The binder covered a surface made largely of loops, rich in basic and aromatic side chains, on a Nudix hydrolase domain-containing protein from Actinomycetes. It was a 79-residue minibinder that faced this surface with its first helix. Every structure and binding outcome here was computed, and nothing was measured.

Target sequence: MRPTPDDPDAWYAYLAEGNAKQARKRVAADLLLRDSAGRVLLVRPTYKPGWDLPGGMAEDNEPPEGAVVRELAEELGLAVALHGLLVVDWVAPHGPWDDQLAFIFDGGILDRDDLHPVDGELAEARFIVVDEALGLVRERMRKRLAAALRAQHEGRTAYLHDGTALW

Starting binder: SDEEDEDLFEDFLDNFYNQLDYFAKKKTPPELQLEALEEIADEVKASGLSPEKKAELLTMIYEVMAKTEEKLEAEKAAQ

This is the structural model for those sequences.
């Protein structure tokens, strides 16, 4: 027999058990940060080949916009202001990795020539011309970055199904 | 087909990169990283990927394994 709200402690436990059984999704949050020349900030990790947008995975009960702000502070010592949401991408499961929601937030324009990685996880951070940046990131990020650039230009948010806009 | 080969390659590469991200975030001990990387390499070898794509992935995986082995040896020497 299920408890009722008239027994607050039992009711809380009942709801908490139900919540713990609900499906969950991983959340990633990345940043589109540009300079006044229109270049895109990319980072190069020390532990894998290639370039990525700055950002990372959200922690438990962490909002996606909080995760991206935290990651920029941790990786680059950079306090960022968010100007909007550009992309939400549902990323299909692959290998041992369940599906994910990936966010790209608009970081606006920042002119800095002194960005340096502040931890051991990044080797480099650099503003890169858009066409080159699109060639440097992996295909899934390339689709997402291209959509984020269009979304910024059009002044709207894009929803993607595994990198592809449905509408 | 070439399209199916490319899709499979991207899936392996994404898995490989996601594991490297996970190791960095969790500070996974080098010995456990090596075990996981050997598993990925074995899966690539057994896959239906073209020989060219297998060689490309295995080169990348083995380069990371070599760096991880250097870390493991350095840690042992420092004890």

Each mutant was compared with the parent sequence, meaning the best design up to that point. Swaps always refer to binder residues.

## Mutant 1: E10K and L13Q

The short version for E10K with L13Q: likely worse binding. Binder E10 had sat near the like-charged target E139, and L13 had grazed target R138. The mutant could not be placed reliably. Lysine may have traded one repulsion for another beside the target's arginines, but neither swap was tested alone.

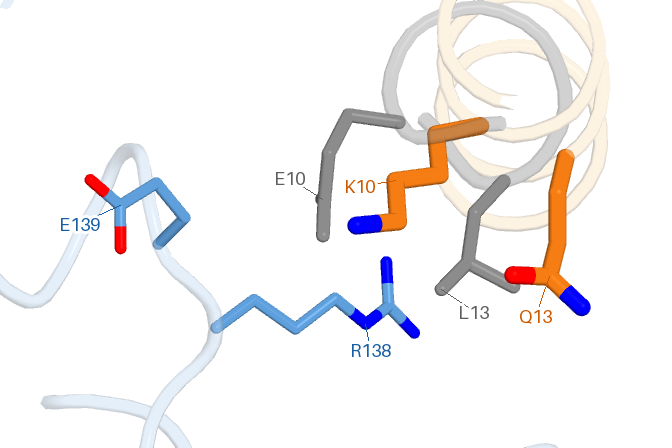
E10K and L13Q near target R138 and E139, with old side chains in gray, new ones in orange and target residues in blue. Throughout, dashed lines are the polar contacts of just the one model drawn; the text follows the consensus of the predictions, so the two can differ.

## Mutant 2: D21N and K25S

This model combined D21N with K25S, and the pair appeared to impair binding. Binder D21 had hydrogen-bonded to target Y47 and formed a salt bridge with K48, while binder K25 had paired with target E59. Removing both charges plausibly explained the uncertain pose, though the loss could not be divided between them.

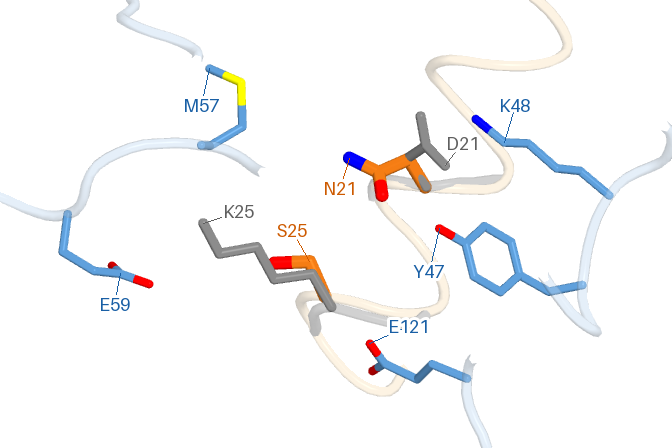
D21N and K25S overlaid on the parent's pose, near target Y47, K48 and E59.

## Mutant 3: Q19S

As a variant of the parent sequence, Q19S was a stronger predicted binder. Glutamine had rested against target W97, whereas serine only brushed it. A smaller side chain may have let the helix settle beside the bulky ring, although the contacts alone did not explain the gain. Q19S was carried forward.

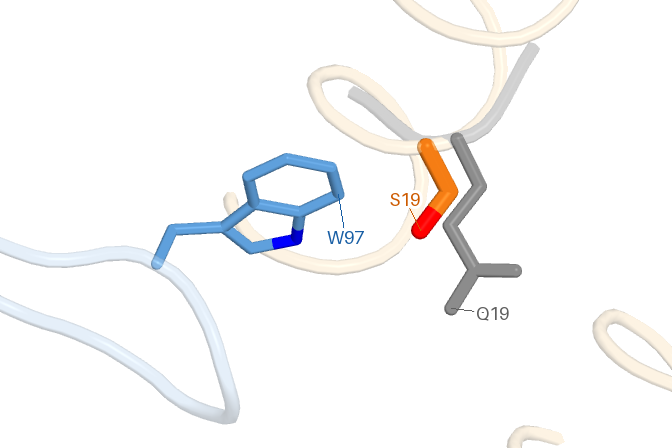
Q19S beside target W97.

## Mutant 4: D14L

D14L was expected to weaken binding greatly. Binder D14 had lain against target H94 and R140 and formed salt bridges with both R138 and R140. Leucine is similar in shape but cannot pair with an arginine, which probably explained why no dependable pose emerged.

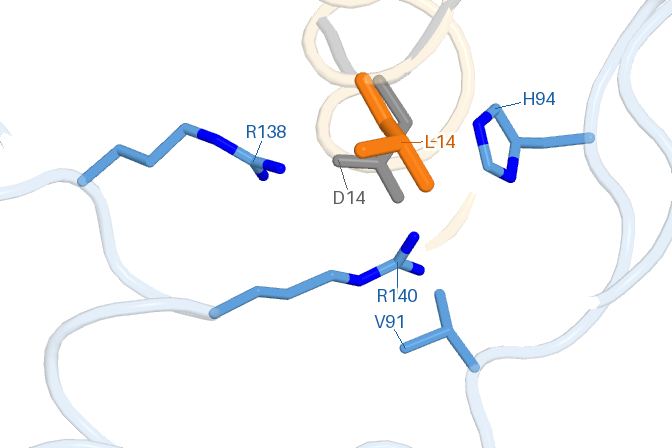
D14L overlaid on the parent's pose, among target V91, H94, R138 and R140.

## Mutant 5: E10A and D14L

When E10A and D14L were made together, predicted binding went down sharply. In the parent sequence, E10 had formed a salt bridge with target R138 despite the nearby E139. The pair therefore removed both of the binder's acidic partners for R138, and the pose was again unresolved. D14L had already been damaging alone, so the effect of alanine remained unknown.

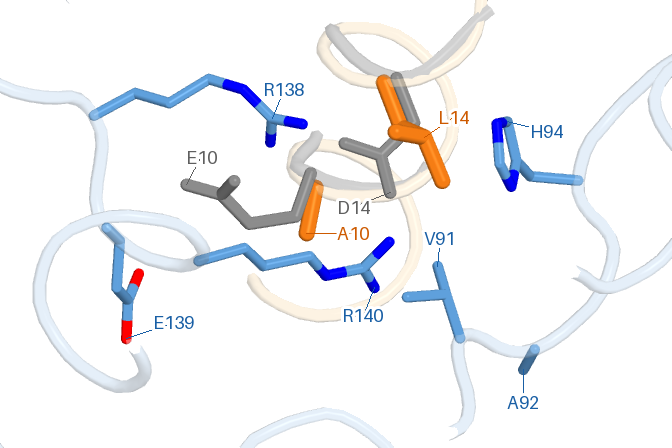
E10A and D14L overlaid on the parent's pose, near target H94, R138, E139 and R140.

## Mutant 6: E6K and D14Q

The binder bearing E6K and D14Q was predicted to engage the target far less tightly than the parent sequence. E6K reversed a charge that had sat unfavorably near target E139, while D14Q replaced the partner of R138 and R140 with a neutral amide. No convincing complex formed, suggesting that any relief at position 6 could not offset the missing salt bridges.

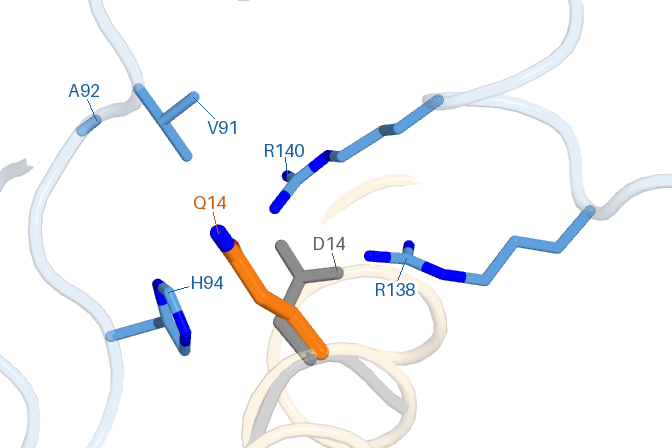
D14Q overlaid on the parent's pose, near target H94, R138 and R140.

## Mutant 7: N15L

For N15L, the short version was likely worse binding. Binder N15 had nestled against target P96 and W97 and hydrogen-bonded to W97. Leucine has no polar group, and the mutant's placement was uncertain. It apparently offered too little in exchange for asparagine's fit against this loop.

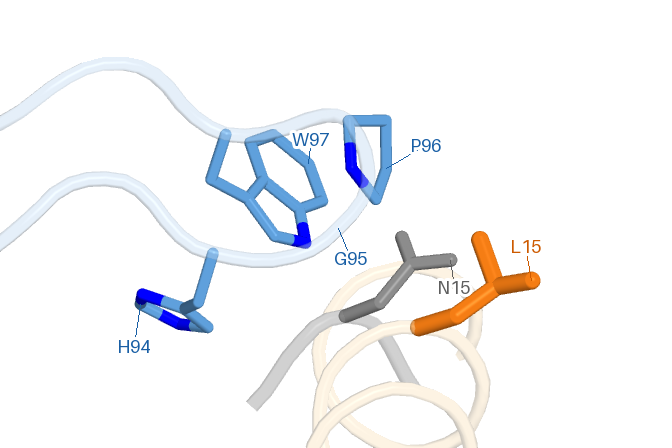
N15L beside the target loop from H94 to W97.

## Mutant 8: L20A and K53R

Modeled together, L20A and K53R appeared to impair binding severely, leaving no trustworthy pose. Binder L20 had leaned on target K48, whose long hydrocarbon stem suits a nonpolar neighbor. K53, in the binder's third helix, had made no consistent target contact. Lost packing at position 20 was the likelier cause, but it was not isolated.

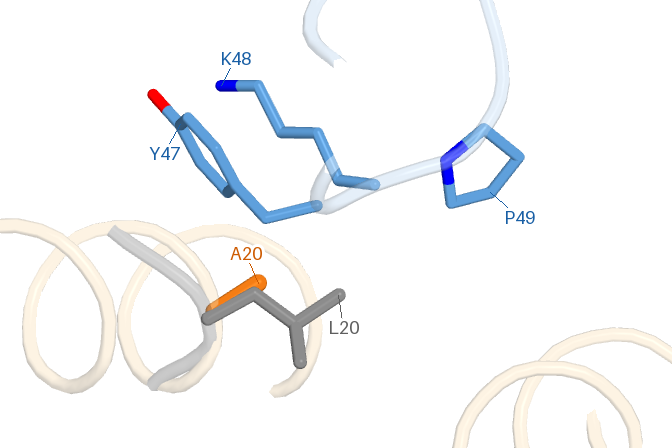
L20A overlaid on the parent's pose, near target Y47, K48 and P49.

## Mutant 9: F16D

Relative to the parent sequence, F16D was a far weaker predicted binder. Binder F16 had sat against target P49, a favorable meeting of aromatic and proline rings. Aspartate put a small charged group in that nonpolar spot, which may explain why the binder no longer docked convincingly.

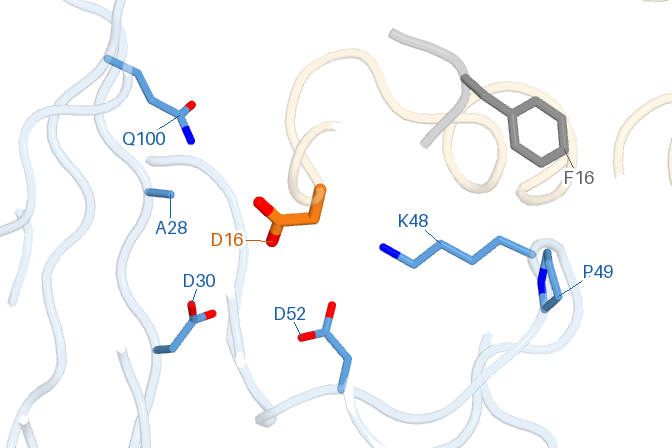
F16D overlaid on the parent's pose, near target D30, K48, P49 and D52.

## Mutant 10: D14T and L20W

D14T with L20W was expected to weaken binding substantially. Threonine could not reproduce aspartate's salt bridges to target R138 and R140, and it is a poor helix former. Tryptophan added considerable bulk where leucine had met target K48. Either could have cost the mutant its well-defined pose.

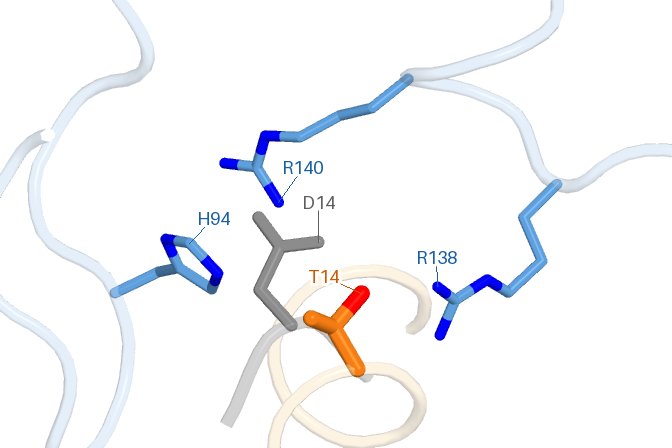
D14T near target H94, R138 and R140.

## Mutant 11: D14E and S19I

With D14E and S19I in the binder, computed binding fell steeply and the pose became unreliable. Glutamate kept the charge that had paired with target R138 and R140 but extended it by one carbon. Isoleucine put a branched side chain where serine had just reached target W97. The arginines may need aspartate's exact length, or isoleucine may have crowded the ring.

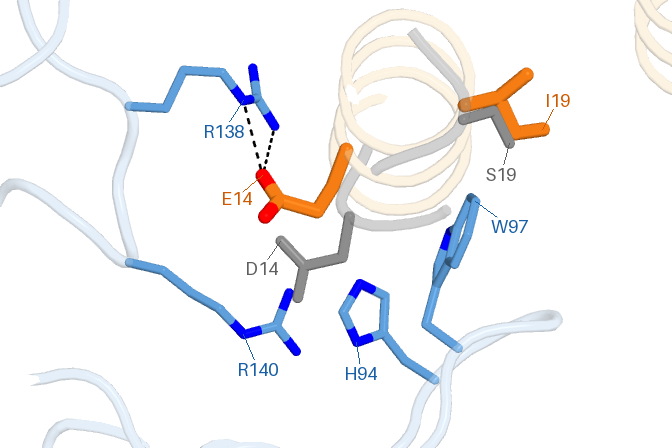
D14E and S19I near target H94, W97, R138 and R140.

## Mutant 12: F16W and L20V

The binder carrying F16W and L20V was predicted to hold the target much less tightly than the parent sequence. The ring that had met target P49 grew, and the side chain against target K48 shrank. Both stayed hydrophobic, yet no clear pose was found, hinting that shape mattered at one or both positions.

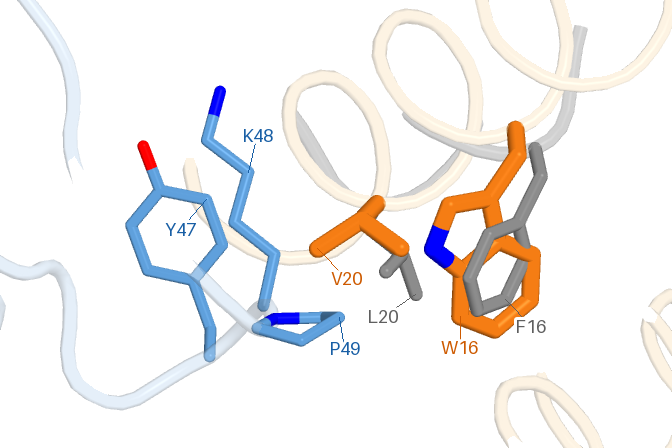
F16W and L20V overlaid on the parent's pose, near target Y47, K48 and P49.

## Mutant 13: D14W

In short, D14W likely meant worse binding. Tryptophan kept contact with target H94 and R140 and reached V91, but both of aspartate's salt bridges disappeared. Elsewhere, binder N15 lost its backbone hydrogen bond to target W97, and binder K25 switched from target E59 to E71. The drop was smaller than with leucine, perhaps because the broad ring's packing partly compensated.

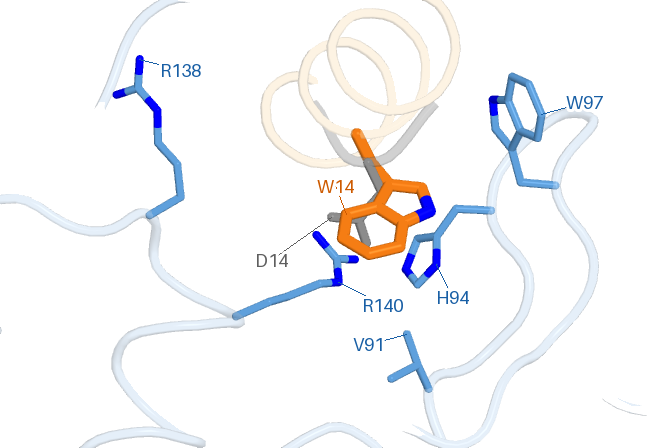
D14W among target V91, H94, R138 and R140.

## Mutant 14: N15Y and A24V

Here N15Y and A24V were modeled, and they appeared to enhance binding greatly. Tyrosine gave up asparagine's hydrogen bonding to target W97 and lay along H94, G95 and P96. Its flat ring may have covered this loop in a way leucine could not. Valine kept alanine's contact with target Y47 and also reached E121.

Binder E6 gained contact with target E139, and binder D7 and E10 gained backbone hydrogen bonds to target R140 and R138, respectively. The salt bridge from binder K25 to target E59 was lost. Both swaps were carried forward, with their separate contributions unknown.

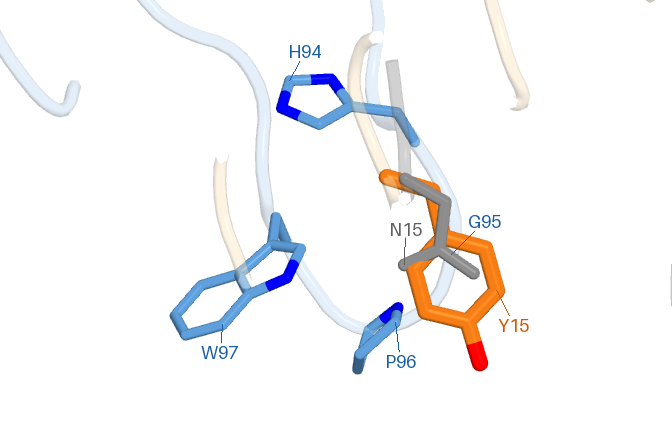
N15Y along target H94, G95, P96 and W97.

## Mutant 15: D11S and N18D

As a variant of the new parent sequence, D11S with N18D was a stronger binder by prediction. At position 18, aspartate turned a hydrogen bond with target R26 into a salt bridge, while still hydrogen-bonding to H94 and touching W97. Serine at 11 gave up a salt bridge to target R140 and only skimmed P93, H94 and R140.

Binder E10 gained a hydrogen bond to the backbone of target R140, while binder D7 lost its bond to that residue. The new charge pair was a plausible source of the gain, though it was not tested separately. Both swaps were kept.

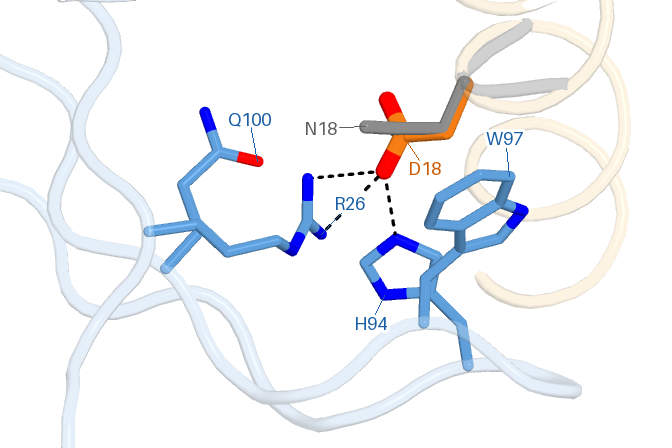
N18D near target R26, H94, W97 and Q100.

## Mutant 16: F23L

F23L was expected to leave binding about as it was. Neither side chain made steady contact with the target, which fitted the neutral result. Binder E10 lost its hydrogen bonds to target R138 and R140, and binder L13 lost contact with R138, at no evident cost. The swap was not kept.

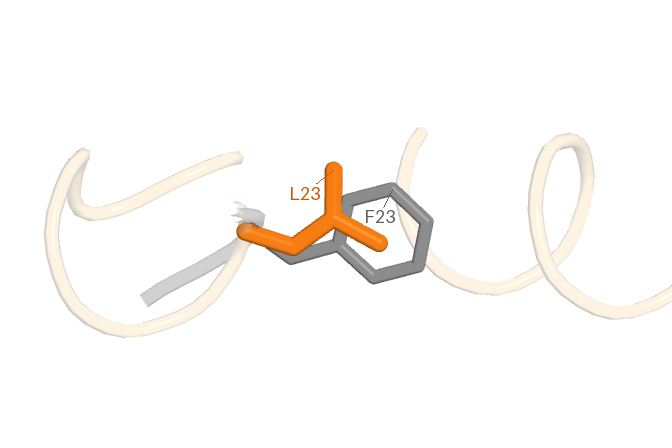
F23L, with no target residue close enough to be drawn.

## What the predictions favored

The best design was mutant 15, which carried D11S, N15Y, N18D, Q19S and A24V. It had a confidently modeled interface and far better predicted binding than the starting binder.

Final binder: SDEEDEDLFESFLDYFYDSLDYFVKKKTPPELQLEALEEIADEVKASGLSPEKKAELLTMIYEVMAKTEEKLEAEKAAQ

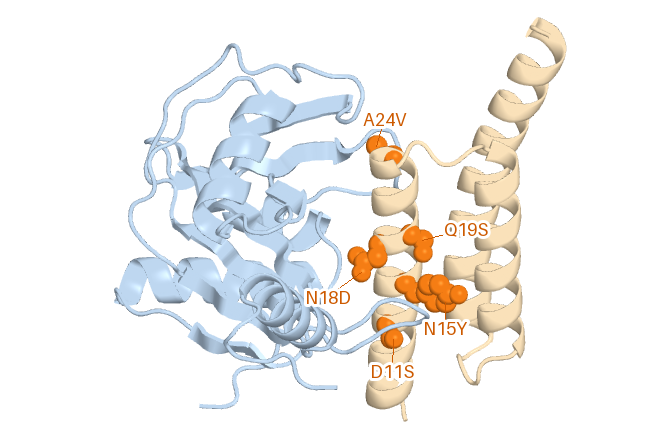
The final complex, with the target in pale blue, the binder in pale orange and side chains that differ from the start as orange spheres.

The predictions favored a helix presenting acids to the target's basic residues. The clearest preference was for binder D14, between target R138 and R140, since every mutant that replaced it fared worse. Binder E10 also paired with target R138, D18 with R26, and D21 with K48.

Around these charges, the models favored closely fitted packing. Binder Y15 covered target H94 to P96, Y17 lay against K48, P49 and R138, and L20 and V24 met Y47. Target P49 also touched binder M60 in the third helix. Target W97 was flanked by binder Y22 and the small S19, which hydrogen-bonded to it in the final model.

The changes to avoid, by prediction, were replacing D14, putting leucine at 15 and putting aspartate at 16. Paired swaps also argued, less directly, against removing the charge at 10 or 21, resizing L20 or putting a bulky residue at 19.